Fitting a minibinder to an S1 domain

How does a small protein grip a surface that is both oily and charged? Nonpolar side chains favor burial, while charged ones give up their water only at a cost, unless a partner is waiting. The S1 motif domain of polyribonucleotide nucleotidyltransferase from Bordetella petrii poses this problem on a face built largely of strands and loops. Every structure and every change in binding described here is computed, not measured.

The target sequence is GQVYDGSVLRLLDFGAIVQVLPGRDGLLHISEIANYRIANINDVLKVGQQVRVKVIEADDKGRLRLSVK

The starting binder, 79 residues long, is NEGEGDRSPAARERRFRRVARVVRRRVRRDVAKGPFTLAAFERVIALIRRRLPPSDVRLYRVRFEWLIIEAAEEARAAR

Backbone model:
């Protein structure tokens, strides 16, 4: 899939909401961040952080699932 | 129309909507108890998997994930 430099908008216990384009957000699920167990997402991401992400799935409304892998 | 029952777009959408209502109620209940954790998210995913065949779970994965996000935000805002 296509790779973007996205911006972390919000942190959730199970992942992060990342903006990949204006008006286009995706979920970066905690399982898609690292190959090891992450105890606290705040230890690996911060709001405003730029992350290189790939769109791995989308629904028919353009909502996205993302990965750093 | 036998070949259309379980796999037709309309039948799949009806099943999705039924499960979505259950998911919204469960998320609201969980948020009323406290923060919506990874464990709570995983329990909702398990609920979805119990109610739908794997092909529907794959088809609707992103829609369900965003449904959960939105329902948790709405419930949190209402507290």
């Amino acid at each position: 899939g296509q790779v973007y430099d996205g911006s972390v908008l919000r942190l959730l216990d199970f992942g992060a909401i990342v903006q990949v384009l204006p008006g286009r957000d995706g979920l970066l699920h905690i399982s898609e961040i690292a190959n090891y167990r992450i105890a606290n997402i705040n230890d690996v991401l911060k709001v405003g952080q730029q992350v290189r992400v790939k769109v791995i799935e989308a629904d028919d409304k353009g909502r996205l699932r993302l990965s750093v892998k | 129309n036998e070949g259309e029952g379980d796999r037709s777009p309309a039948a799949r959408e009806r099943r999705f909507r039924r499960v979505a209502r259950v998911v919204r109620r469960r998320v609201r209940r969980d948020v009323a108890k406290g923060p919506f954790t990874l464990a709570a998210f995983e329990r909702v995913i398990a609920l979805i998997r119990r109610r739908l065949p794997p092909s529907d779970v794959r088809l609707y994965r992103v829609r369900f994930e965003w449904l959960i996000i939105e329902a948790a935000e709405e419930a949190r805002a209402a507290r």

The target's L12, F14, I17 and L27 form a nonpolar patch, with H29 nearby and R10, D13, E57, D59, D60, R63 and R65 supplying charge. The binder approaches with its second and third helices and the loop before the second. Substitutions always refer to the binder, and each design is built on the running best and compared with it.

How does predicted affinity change with F36I, R61Q, E70A and E73R? It falls sharply. In the starting binder, F36 rests on the target's F14, while R61, E70 and E73 form salt bridges with the target's E57, R63 and R10, respectively. The variant has no reliable placement. Giving up these charge pairs together may be too costly, but no single substitution can be blamed.

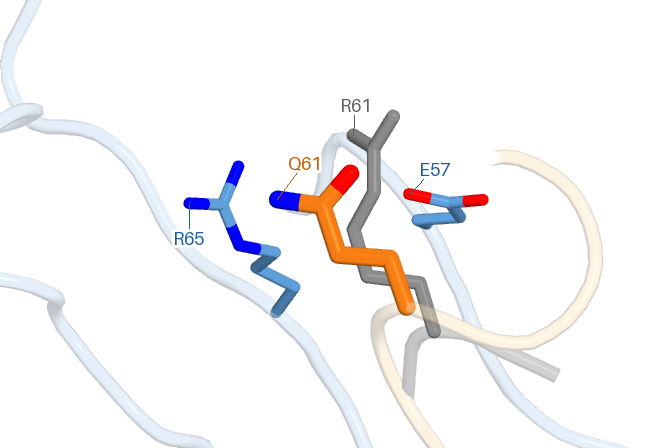
R61Q beside the target's E57 and R65, with the old side chain in gray, the new one in orange and target residues in blue. In every panel, a dashed line is a polar contact in that particular model; the text goes by what most predictions agree on, which may be fewer bonds.

What do K33R, L38N, E42L and A71V do to the computed favorability of binding? It goes up. On the second helix, N38 keeps the backbone hydrogen bond to the target's D13 and the contact with F14, and trades packing on D13 and I30 for a hydrogen bond to H29. The binder's L42 grazes H29, while R33 and V71 make no lasting contact. A small polar residue plausibly suits the histidine, though the credit is shared. All four substitutions carry forward.

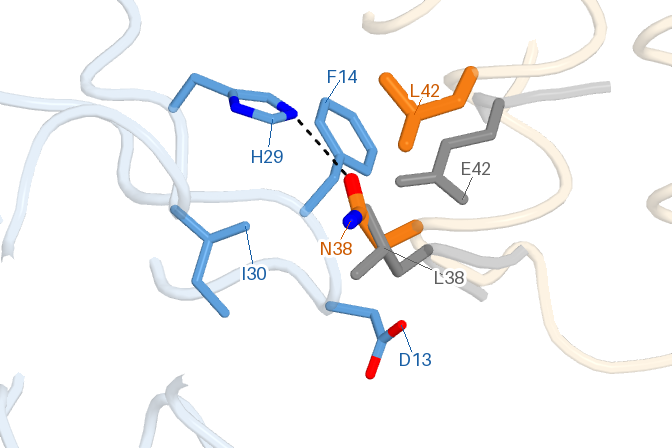
L38N and E42L near the target's D13, F14, H29 and I30.

Do N38E, V62I, W66Y and I69D damage binding? They do, badly, in the prediction, and no dependable pose remains. On the third helix, W66 had lain against the target's I17, D25, G26 and R63 and hydrogen-bonded to the backbone of L64, while I69 had covered F14, I17 and L27. Shrinking the ring and bringing a charge to the oily patch are both likely costs.

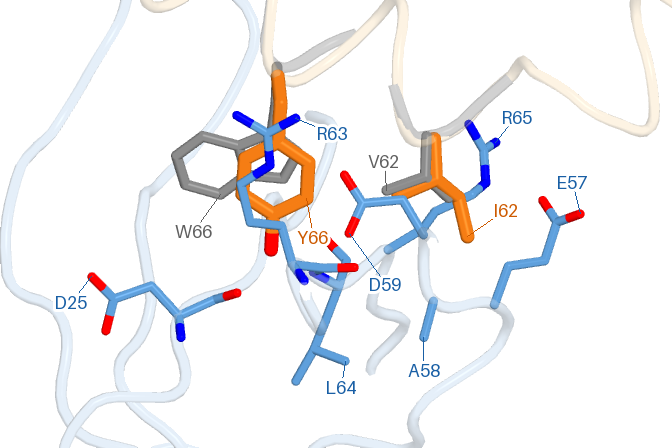
W66Y and V62I, with the variant laid onto the earlier pose, near the target's D25, E57 to D59 and R63 to R65.

Do F36W and R61Q leave binding better or worse? Far worse, by prediction, with the binder's position now uncertain. Tryptophan adds bulk where the binder's loop meets the target's F14, and glutamine replaces an arginine that lay along the target's R65 despite their like charges. Both designs containing R61Q fare poorly, but both also alter position 36.

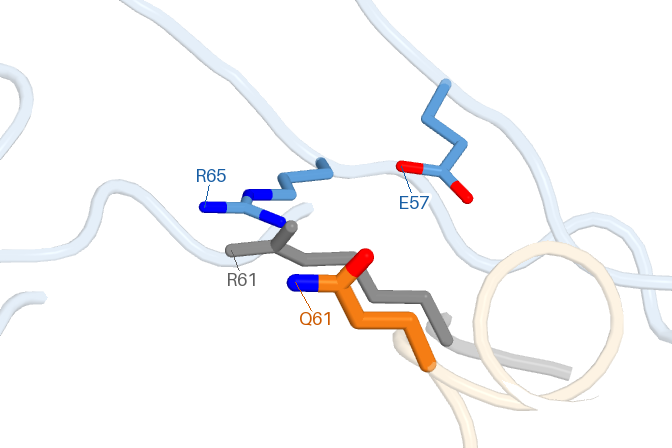
R61Q next to the target's E57 and R65.

Would binding suffer with F36M and V57A? No, it is predicted to improve. The binder's M36 packs against the target's F14 as phenylalanine did, so this contact needs no aromatic ring. A flexible side chain may settle more easily there, although A57, without a steady contact of its own, could help indirectly. Both join the running best.

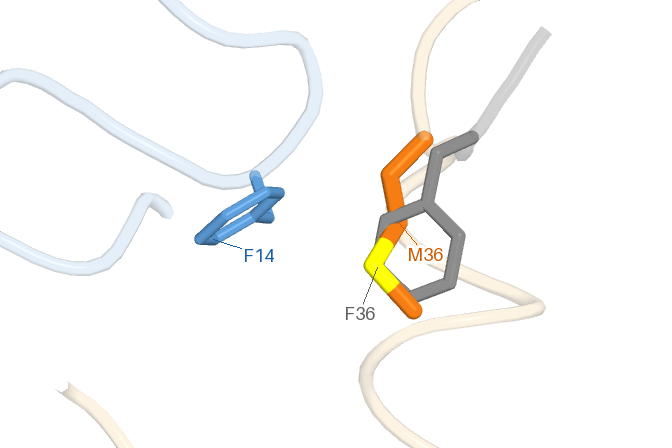
F36M beside the target's F14.

Do F41L and I69L improve complementarity? No, modelled binding worsens greatly, and the complex becomes uncertain. The binder's F41 had spanned the target's F14 and H29 from the second helix, with I69 meeting F14 from the third. Both replacements are still hydrophobic, which suggests that shape matters at one or both positions.

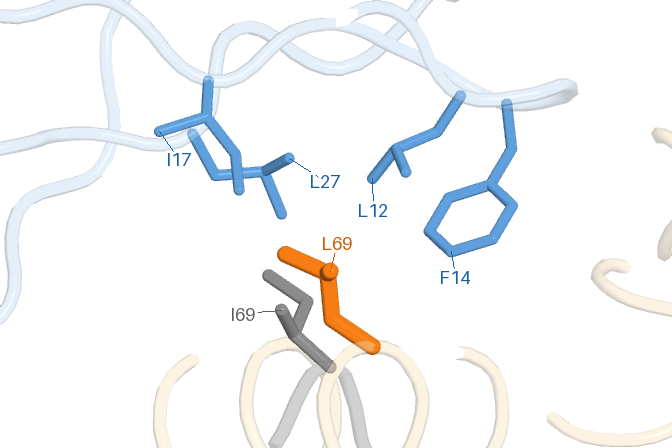
I69L among the target's L12, F14, I17 and L27.

What happens to predicted affinity with R58K and E65W? It drops steeply. The binder's position 58 only skims the target's E57 either way. W65 spreads over the target's L27, H29 and R65, but the salt bridge from E65 to R65 is gone, and the binder's V62 and I69 lose touch with L64 and I17, respectively. The larger ring apparently cannot repay the lost charge pair and disturbed packing.

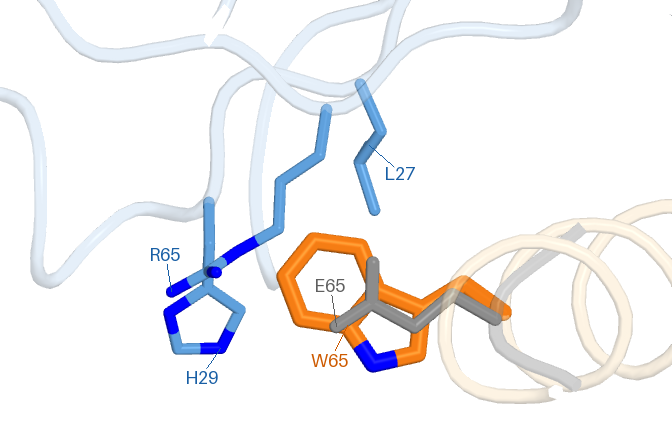
E65W against the target's L27, H29 and R65.

How do V62T and E73R affect the computed favorability of binding? It is essentially unaffected. Threonine, similar in shape to valine, keeps the packing on the target's E57, A58, D59 and L64, reaches R65 and adds hydrogen bonding to E57. Meanwhile, the binder's R73 puts a like charge by the target's R10 in place of a salt bridge. A gain may cancel a loss, or both may be small. Neither substitution is kept.

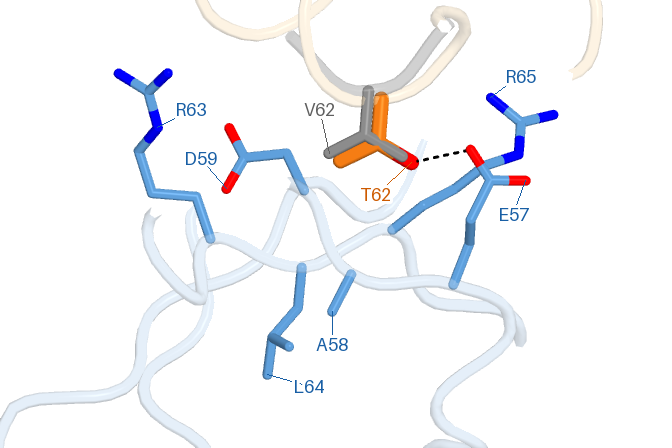
V62T near the target's E57 to D59 and R63 to R65.

Do M36F, F41R, A57V and R63Y harm binding? They do, severely, according to the prediction, which finds no convincing pose. M36F and A57V undo an earlier gain. F41R brings a charge to the target's F14 and H29, and R63Y removes the binder's salt bridge to the target's D60. Any of these could contribute.

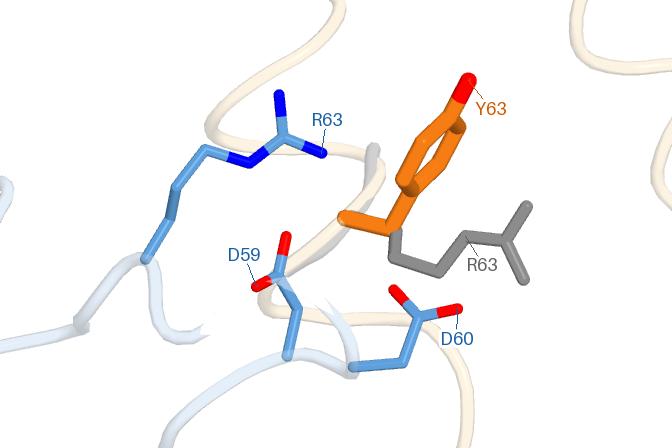
R63Y, with the variant laid onto the earlier pose, near the target's D59, D60 and R63.

Is binding better or worse with R58I, R63K, E65K and I69V? It is predicted to be much worse, and the binder has no clear seat. In that pose, lysine at the binder's position 65 would face the target's R65, turning attraction into repulsion, and valine would cover less of the nonpolar patch. These are reasonable suspects, though none is tested alone.

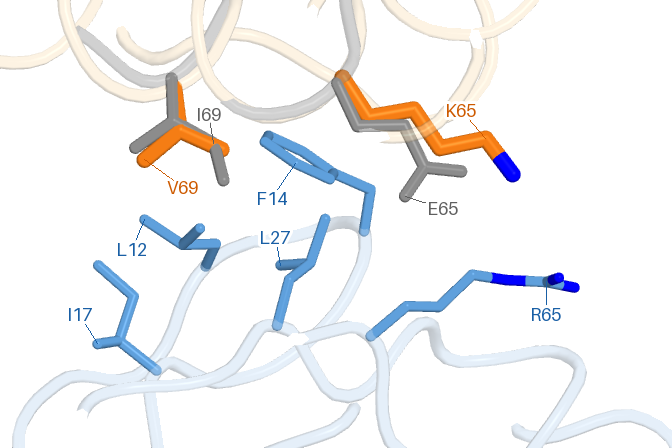
I69V and E65K near the target's L12, F14, I17, L27 and R65.

Would T37N and L42Q make binding suffer? Yes, it is expected to weaken. In the binder's loop, T37 had brushed the target's D13 and F14, whereas N37 packs on D13. The binder's Q42 turns a glancing contact with the target's H29 into a hydrogen bond. These contacts do not explain the decline, a reminder that a new hydrogen bond guarantees no gain.

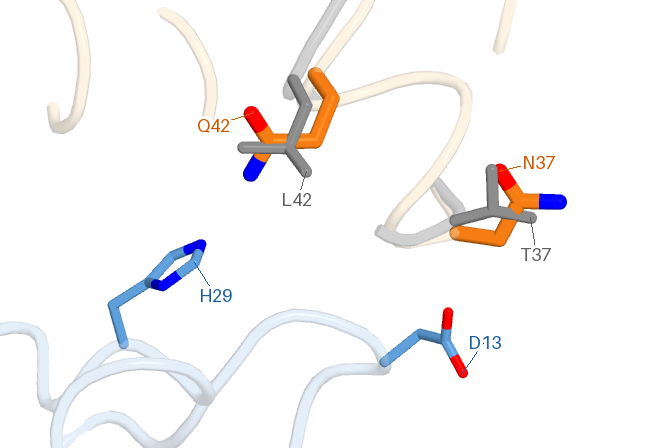
T37N and L42Q beside the target's D13 and H29.

Do M36H and E65L make a better fit? No, computed binding deteriorates sharply, leaving no trustworthy arrangement. Histidine offers the target's F14 a more polar partner than methionine. Leucine might still touch the target's L27 but cannot pair with R65, a loss common to every replacement of the binder's E65.

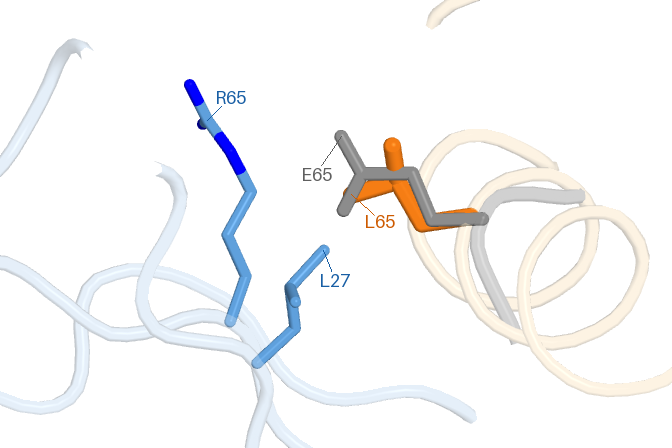
E65L near the target's L27 and R65.

Where does predicted affinity go with F41I and R63H? It falls a long way, and the docking is unresolved. Isoleucine lacks the flat ring that the binder laid against the target's F14 and H29. Histidine, shorter than arginine and mostly neutral, is a poorer partner for the target's D60. The two effects cannot be separated here.

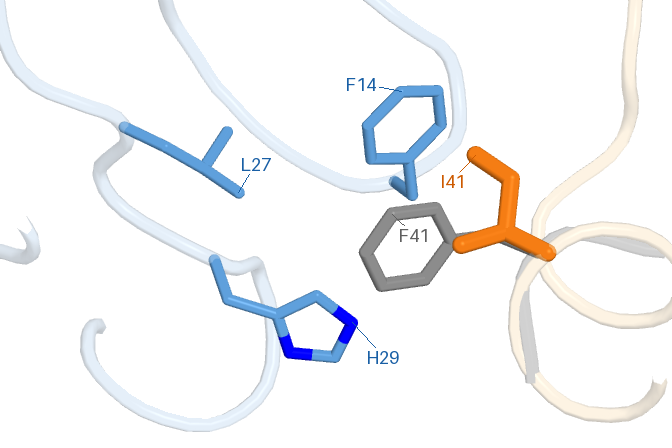
F41I, with the variant laid onto the earlier pose, near the target's F14, L27 and H29.

How does the computed favorability of binding respond to W66H and I69W? It goes down greatly, and no well-defined complex emerges. Histidine would fill less of the space by the target's I17, G26 and L27, while tryptophan may crowd F14. Moving the big ring one helical turn along does not seem to preserve the fit.

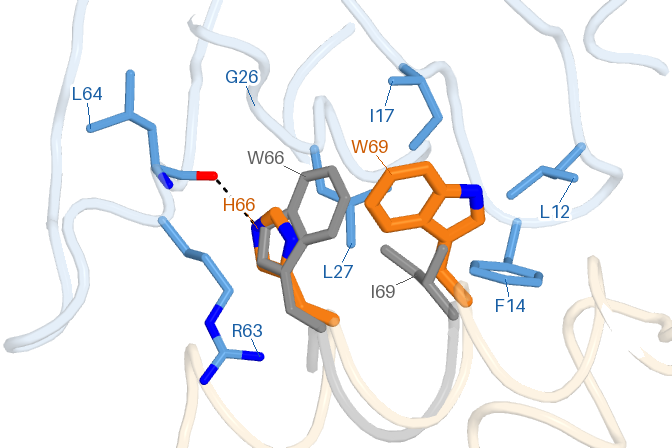
W66H and I69W among the target's L12, F14, I17, G26, L27, R63 and L64.

Do G3N and R76A hurt binding? They don't; predicted binding improves. Neither position, one near each end of the binder, touches the target steadily, so the contacts offer no explanation. The binder's R63 even loses its packing on the target's D59 and its salt bridge to D60, suggesting that these are dispensable. Both substitutions carry forward.

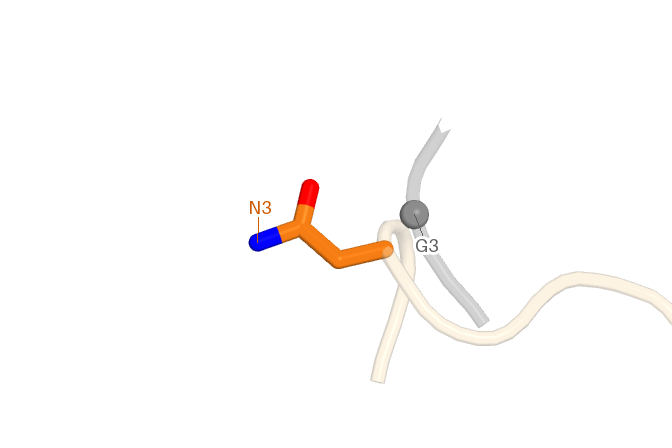
G3N, with no target residue close enough to be drawn.

Do E70N and E73A leave the binder better or worse off? Worse, in predicted binding. The binder's glutamates had paired with the target's R63 and R10, which their neutral replacements hardly reach. The binder's R61 also loses its salt bridge to the target's E57. Weaker charge pairing along the third helix is the likely cause.

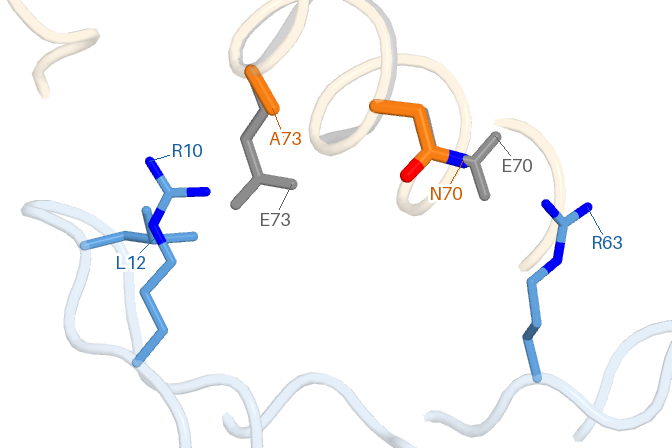
E73A and E70N near the target's R10, L12 and R63.

Would binding suffer from F41Y and E70M? No, it is predicted to hold about steady. The binder's Y41 keeps an aromatic ring against the target's F14 and H29, while M70 gives up the salt bridge to the target's R63. Losing this pair appears tolerable here, with the binder's E73 still in place. The running best is unchanged.

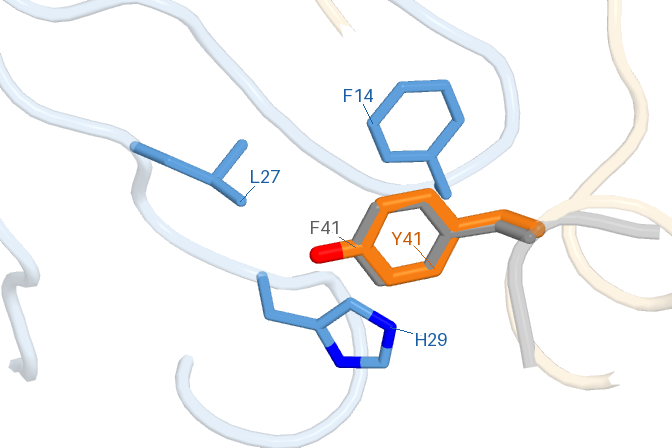
F41Y beside the target's F14, L27 and H29.

Do M36V, T37N, F41M and I69D improve the match to the target? No, modelled binding is far poorer, with no credible pose. All four binder positions had been at or near the target's F14. Losing the ring at 41 and placing aspartate against the nonpolar patch echo earlier setbacks, though the blame is again shared.

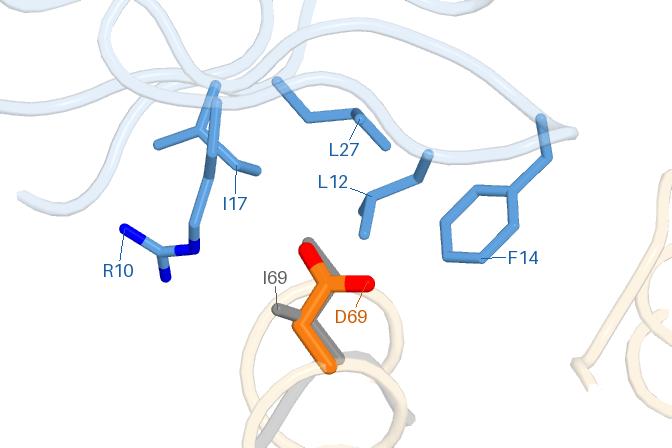
I69D, with the variant laid onto the earlier pose, near the target's R10, L12, F14, I17 and L27.

The best design overall carries G3N, K33R, F36M, L38N, E42L, V57A, A71V and R76A. It has a confidently modelled interface and is predicted to bind far better than the start.

Its sequence is NENEGDRSPAARERRFRRVARVVRRRVRRDVARGPMTNAAFLRVIALIRRRLPPSDARLYRVRFEWLIIEVAEEAAAAR

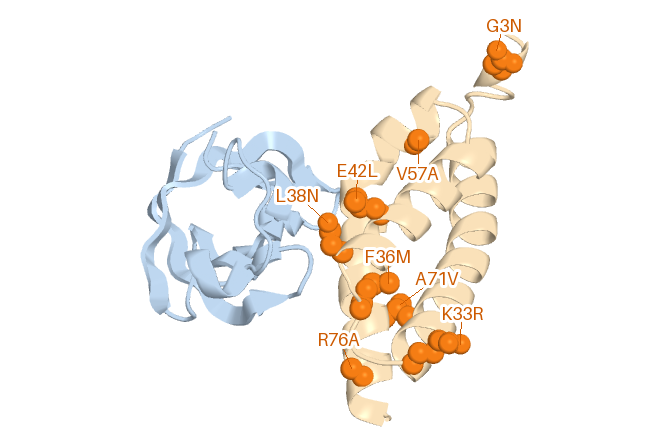
The whole final complex, with the target in pale blue, the binder in pale orange and side chains that differ from the start as orange spheres.

What does this target want from a binder? The predictions favor a closely fitted core around the target's F14, I17 and L27, made of the binder's methionine at 36, phenylalanine or tyrosine at 41, tryptophan at 66 and isoleucine at 69. Beside it, they favor asparagine at 38 to hydrogen-bond with the target's H29, and valine, or perhaps threonine, at 62 against the target's E57 to D59.

Among the charges, the predictions most consistently favor the binder's E65 opposite the target's R65. They also support keeping the binder's R61 near the target's E57, and at least one of the glutamates at 70 and 73 facing the target's R63 and R10. They disfavor charge in the core, loss of the ring at 41, reshaping 66 or 69, and removing several salt bridges together. Because the substitutions always come in groups, these preferences are inferences about each position's role.